Side-chain preferences of a nanobody against a RelE/ParE family toxin

The surface covered by the binder is largely helical, with a strip of hydrophobic side chains bordered by acidic ones and a loop arginine at one edge. It belongs to a type II toxin-antitoxin system RelE/ParE family toxin from Micrococcales, and the binder is a nanobody (VHH). All structures and outcomes described here are computed rather than measured, so even plausible effects on binding remain predictions.

Target sequence: MTSRRADHDIESAVDHYLDEGAHAAALDFVDAIDDARSLISAHPTLGSARFAVETGIDGLRSLALRRFPFVVLYTDDTDAMRVHRVLHTSRDLPVEFSGA

Starting nanobody: QLQLVESGGGLVQPGGSLRLSCAASGFKVSKSSMAWVRQPHGKGLEYIAQIYRWKDFLYYSDSVKGRFTISRDNAKNTLYLQMNSLKPEDTAMYYCAKSQSTTSSFSVYKGQGTQVTVSS

In silico complex, binder last:
Amino acid sequence: MTSRRADHDIESAVDHYLDEGAHAAALDFVDAIDDARSLISAHPTLGSARFAVETGIDGLRSLALRRFPFVVLYTDDTDAMRVHRVLHTSRDLPVEFSGA
Amino acid sequence: QLQLVESGGGLVQPGGSLRLSCAASGFKVSKSSMAWVRQPHGKGLEYIAQIYRWKDFLYYSDSVKGRFTISRDNAKNTLYLQMNSLKPEDTAMYYCAKSQSTTSSFSVYKGQGTQVTVSS
């Protein structure tokens, strides 16, 4: 499951690649996102817990996206594996995620 | 043994319609983001429609938006392009394509193509 905010993050990244004429990268980016979702559904503890303290969100994990400078931020909730954000690694991830 | 086979091209009058098919083997269309790409004679490749494997995101170039529709049939492992209101400038070789995974650069694998000619 992906949040509305995560959907927007993905669409924005795709729009960025398309604006640059990088059509093949846009295709592969979305494939990489879906592969990451499958991986964290099978292995919920795979991602790093390093940002849980900084954000104050218990259970927050991060997984670096293969081949792309993006990180998938997710939690293993009781009803679903939930992707909250997909953020570029050049950003201040704890600040961007917290929304504070 | 990855293979993409395009079909459905032909000669059509302006304003007409065609439906292109792309039969895939060696992978599942449901598990790959895919595109239709065209090349007019003597010109470069143009990405005209893309369908993403996640959330069914779609992209259309401005040149075809509102006239062409990309779709897929996962049971038949086939990608489609419905082309309506065809114009002479749509004349090109049409290819279906999928992303190729490499460590060095982004590229696509495309089939042999099917010719579409729009002429009065």

Residues are numbered sequentially along each chain, without an antibody numbering scheme. In the starting model, the binder's CDR1 meets target L27 and D31, its CDR2 spreads across the helices, and its CDR3 reaches from target A24 to R67. Each step makes substitutions in the running best, which is initially the starting design.

1. If Y52L and F106G were made together, binding would probably be compromised. Binder Y52, in CDR2, rests against target V14, A26, L27 and V30, while binder F106, in CDR3, covers target A24, A25, D28 and F68. The variant cannot be placed reliably on the target, so neither substitution can be singled out, and both are dropped.

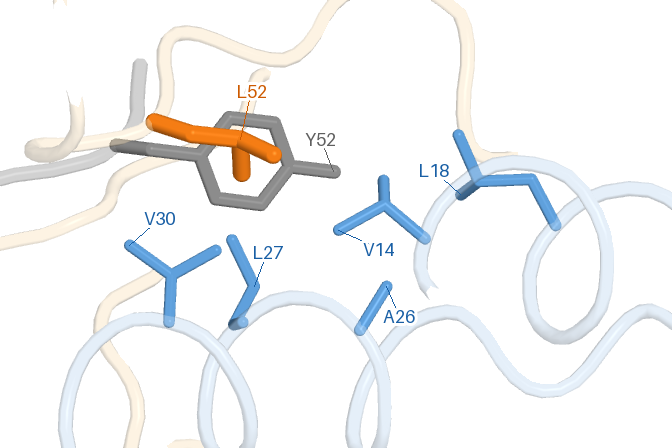
Binder substitution Y52L, with the old side chain in gray, the new one in orange, and target V14, L18, A26, L27 and V30 in blue. Dashes in these pictures mark polar contacts in a single prediction; the discussion ignores those that don't recur across predictions.

2. The T102G and F106G variant parallels the running best in predicted binding. Binder position 102, in CDR3, only grazes target R67 as either threonine or glycine. Glycine at 106 gives up the ring's packing and retains just a faint contact with target A24, which suggests that the ring is dispensable. The starting design is retained.

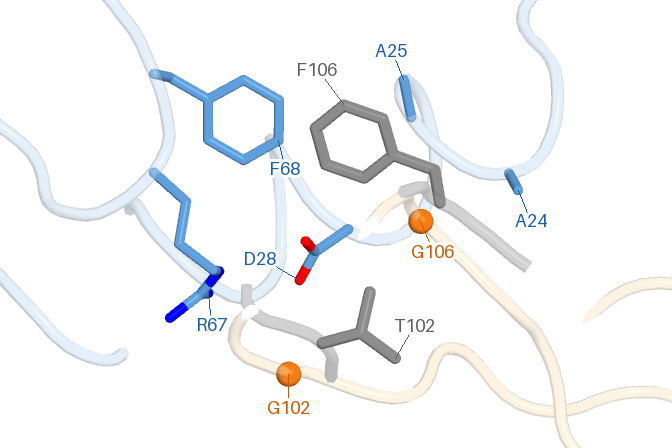
Binder substitutions F106G and T102G beside target A24, A25, D28, R67 and F68.

3. With L58K introduced, the computed affinity holds steady. This binder position, at the end of CDR2, has no persistent contact with the target before or after, which may explain why it tolerates a charge. Binder R53 gains a salt bridge to target D31 without evident benefit, and the substitution is not kept.

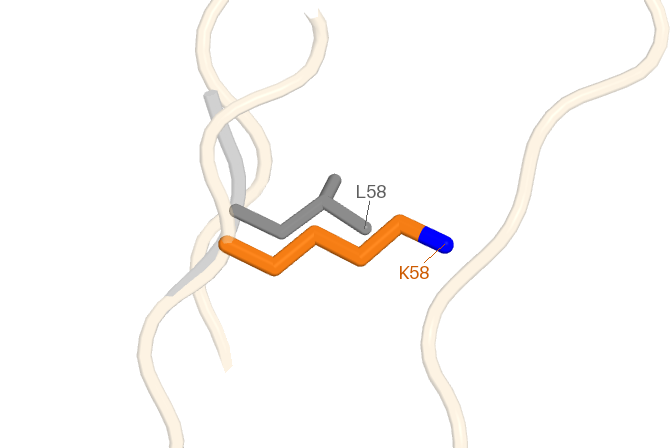
Binder substitution L58K, with no target residue near enough to be drawn.

4. Making M34I and Q50V would probably weaken binding. Binder M34, just after CDR1, hardly reaches target L27, whereas binder Q50, at the base of CDR2, lies against L27 and hydrogen-bonds to target H23. A valine side chain cannot form such a bond, but the variant has no dependable pose, and an effect of I34 on the fold is also possible. Neither is carried forward.

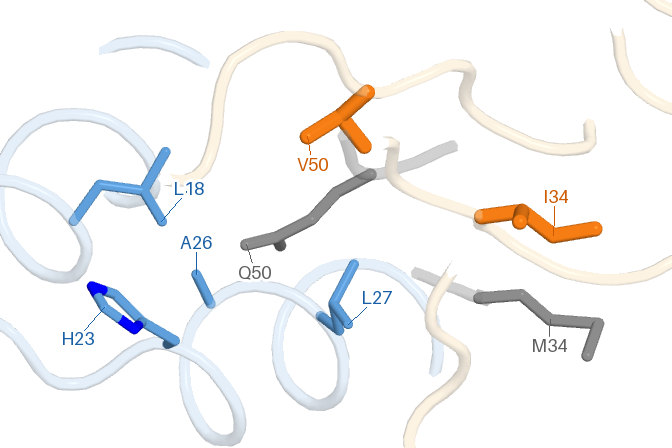
Binder substitutions Q50V and M34I near target L18, H23, A26 and L27.

5. The Y52L and K55N variant is predicted to underperform the running best. Binder L52 still meets target L27 and V30 but loses V14 and A26, and at CDR2 position 55 a salt bridge to target D7 becomes a hydrogen bond. Binder R53 also loses its salt bridge to target D35, and binder S99 its hydrogen bond to target D31. Weaker pairing with the acidic border is a plausible cause, and the pair is discarded.

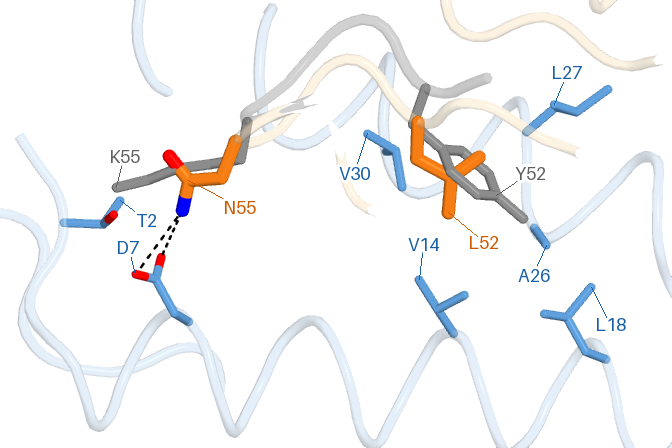
Binder substitutions Y52L and K55N among target residues including D7, V14, A26, L27 and V30.

6. With W54V and S99R introduced, the predicted affinity falls sharply. Binder W54, in CDR2, contacts target T2, D7, I10 and R37, and binder S99, in CDR3, sits against target L27 and D28 while hydrogen-bonding to D31. Valine may cover too little surface, or arginine may be too bulky despite its complementary charge. No reliable complex emerges to distinguish these explanations, and the running best stands.

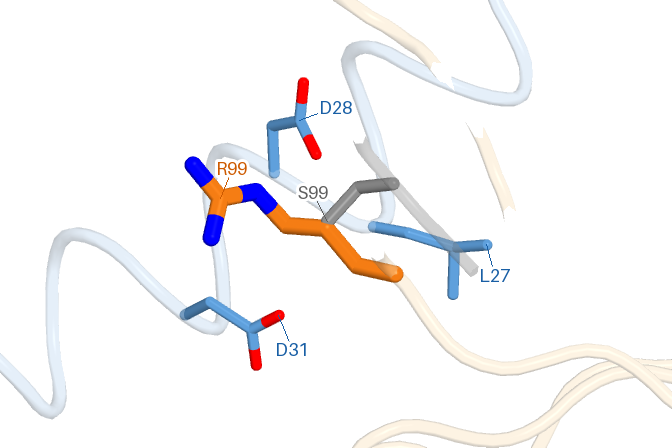
Binder substitution S99R facing target L27, D28 and D31.

7. If S33V and S99T were made, binding would probably be severely impaired. Both binder serines, in CDR1 and CDR3 respectively, touch target L27 and hydrogen-bond to D31. Their replacements branch at the beta carbon and may crowd the helix, although the variant's placement is too uncertain to show this. Both serines stay.

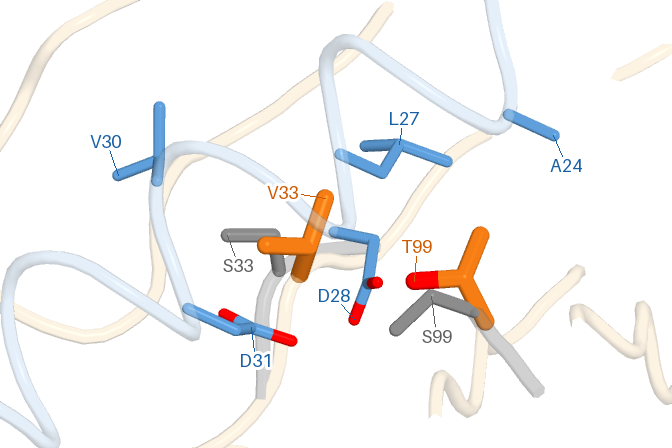
Binder substitutions S33V and S99T, laid onto the earlier design's pose, with target A24, L27, D28, V30 and D31.

8. The Y52S variant outperforms the running best in modelled binding. Serine surrenders the tyrosine's hydrophobic contacts and only brushes target V30 and D34. Around it the interface rearranges: binder Y47 gains target L18, binder S33 shifts from target L27 to V30 and loses a hydrogen bond to D31, and binder Q50 trades its bond to target H23 for one to the backbone of A26. A small residue may let the binder settle in a way that tyrosine and leucine do not. Y52S is carried forward.

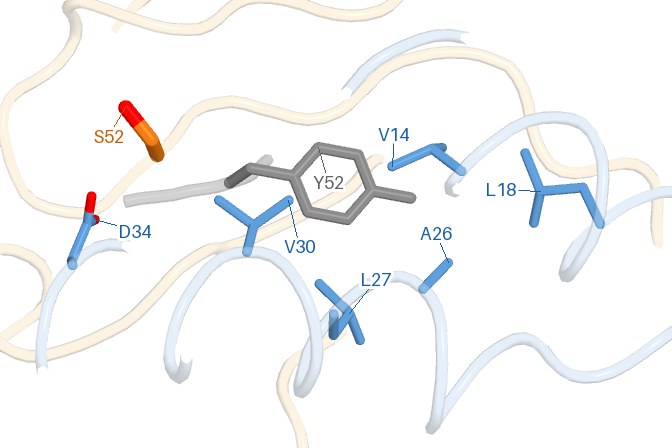
Binder substitution Y52S with target V14, L18, A26, L27, V30 and D34.

9. With S107K and V108L introduced, the expected affinity is essentially unchanged. In the binder's CDR3, position 107 remains marginal to target A24, and leucine at 108 keeps the valine's contacts with target H23 and A24 but not L27. The added charge finds no acidic partner, and the pair is not adopted.

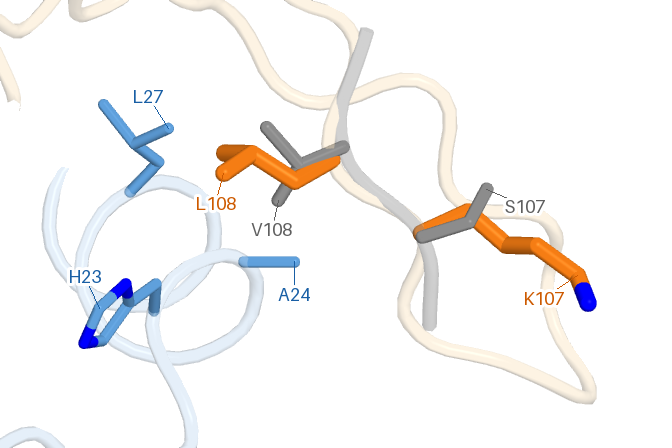
Binder substitutions V108L and S107K beside target H23, A24 and L27.

10. Were Y59T and S105T made, binding would probably suffer greatly. In the running best, binder Y59, just beyond CDR2, lies along target E11, V14, D15 and L18 and hydrogen-bonds to D15, while binder S105, in CDR3, scarcely meets target R67. Loss of the tyrosine's reach seems the likelier cause, but it is not tested alone and the variant yields no trustworthy pose. Both substitutions are dropped.

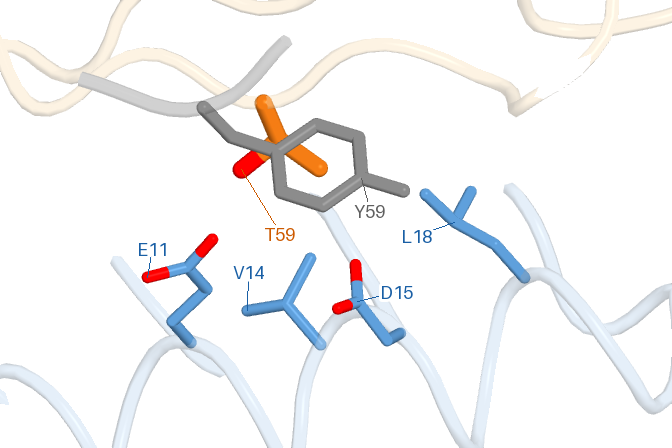
Binder substitution Y59T against target E11, V14, D15 and L18.

11. The S32Y and S101G variant falls far short of the running best in predicted binding. Binder position 32, in CDR1, only skims target D31 with either side chain. Glycine at CDR3 position 101 removes a hydrogen bond to target D28, and binder S99 switches its own bond from target D28 to D31. Losing these bonds to D28, or loosening the loop, may explain the result, though the two substitutions are not separated. The running best is unchanged.

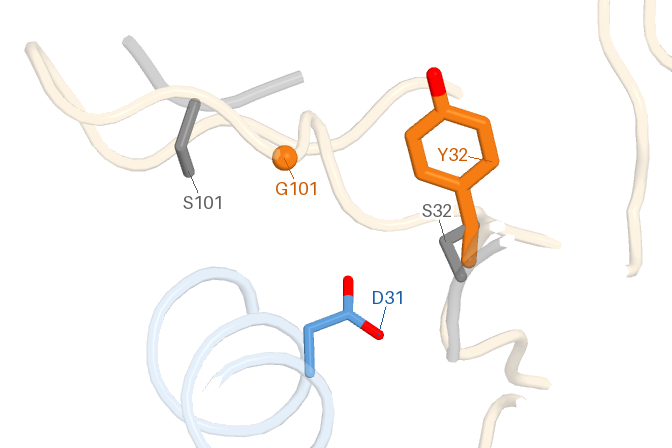
Binder substitutions S101G and S32Y with target D31, the old binder laid onto the new pose.

12. With S32A and K98F introduced, the computed affinity falls. Binder position 32 stays at the fringe of target D31, and binder position 98, at the base of CDR3, at the fringe of target L27. Elsewhere binder V108 loses target H23, while other residues gain contacts with target L27 and V30. These shifts do not explain the decline, and neither substitution is kept.

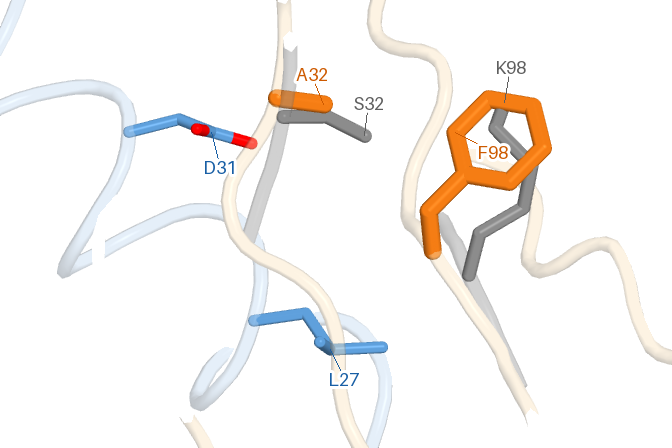
Binder substitutions S32A and K98F near target L27 and D31.

13. If F106S and V108L were made, binding would probably improve. Binder S106 replaces the ring's packing against target A24, A25, D28 and R67 with hydrogen bonds to D28 and R67, as binder S101 and T102 release their bonds to those residues. Binder L108 rests on target H23. Because V108L and F106G each appear earlier in a neutral pair, the new hydroxyl is a plausible source of the gain, though it is not isolated. Both substitutions join Y52S in the running best.

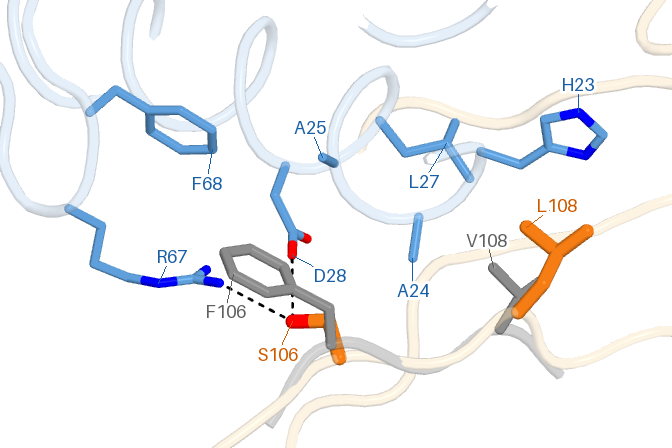
Binder substitutions F106S and V108L among target residues including H23, A24, D28 and R67.

14. The V29F and S32Y variant is predicted to bind better than the running best. In CDR1, binder position 29 still has no lasting target contact, and position 32 still only grazes target D31. Elsewhere binder A35 gains target L27, and binder R53 gains a salt bridge to target D34 and a hydrogen bond to the backbone of D31, while binder Y59 loses target E11 and D15. The effect appears indirect, perhaps through loop shape, and the contrast with step 11 shows that S32Y cannot be judged apart from its context. Both are carried forward.

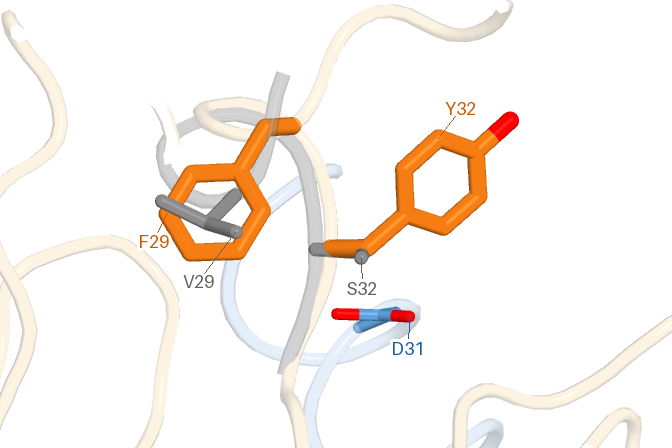
Binder substitutions S32Y and V29F with target D31.

15. With Q50G and W54F introduced, the modelled affinity drops steeply. Binder G50 loses the glutamine's hydrogen bond to the backbone of target A26 and most of its contact with L27. Binder F54 keeps target D34 but no longer reaches R37, and binder R53 lets go of target D31. New contacts with target A24 and D31 apparently fail to compensate. Either substitution could be responsible, and both are rejected.

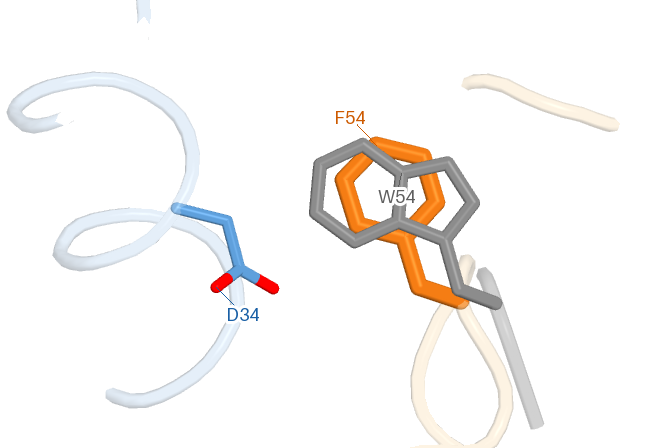
Binder substitution W54F beside target D34, the old binder laid onto the new pose.

16. Making S33F would probably be very damaging to binding. Binder S33 sits against target V30, close enough for its backbone to hydrogen-bond to target D31. The variant has no well-defined position on the target, but lack of room for a larger side chain would fit both this result and step 7. Serine is retained.

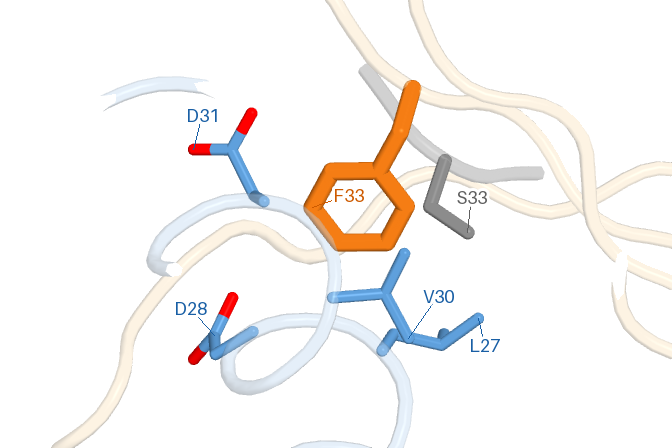
Binder substitution S33F facing target L27, D28, V30 and D31.

The best design overall is that of step 14, which carries V29F, S32Y, Y52S, F106S and V108L. Its interface is modelled with confidence, and its predicted binding is far better than that of the starting nanobody.

Final nanobody: QLQLVESGGGLVQPGGSLRLSCAASGFKFSKYSMAWVRQPHGKGLEYIAQISRWKDFLYYSDSVKGRFTISRDNAKNTLYLQMNSLKPEDTAMYYCAKSQSTTSSSSLYKGQGTQVTVSS

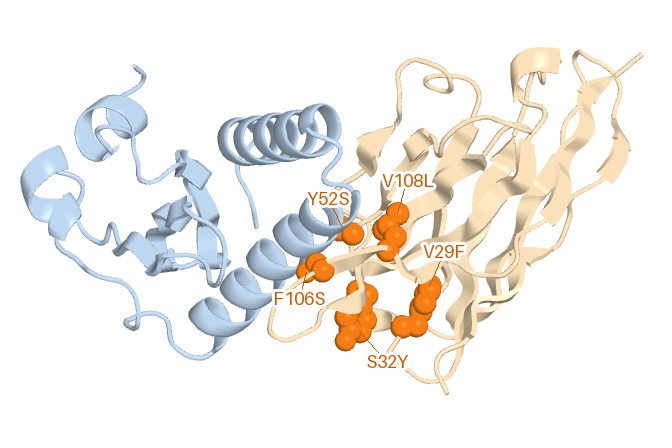
The final complex, with the target in pale blue, the binder in pale orange, and side chains that differ from the start as orange spheres.

The predictions favor a binder that covers the target's hydrophobic strip with aromatic residues while keeping small side chains at the center. Binder F57 covers target I10, E11, V14 and V30, binder Y47 and Y59 meet target L18, and binder Y47 and L108 meet target H23. Binder S33, A35 and S99 fit against target L27 or V30, and binder Q50 reaches the backbone of target A26. At binder position 52, serine is preferred to tyrosine despite its sparser contacts.

Along the charged border, the predictions favor complementary polar groups. Binder R53 pairs with target D31, D34 and D35, and binder S99 and S106 hydrogen-bond to target D28, with S106 also reaching target R67. Binder W54 lies across target D34 and R37, while binder D56 pairs with target R37 despite the nearby like charge of D34. Binder F29 and Y32 are favored as a pair, apparently for indirect reasons. The clearest thing to avoid is bulk at binder position 33. On the less certain evidence of paired substitutions, the predictions also discourage enlarging binder S99, replacing S101 with glycine, and shortening Q50, W54 or Y59.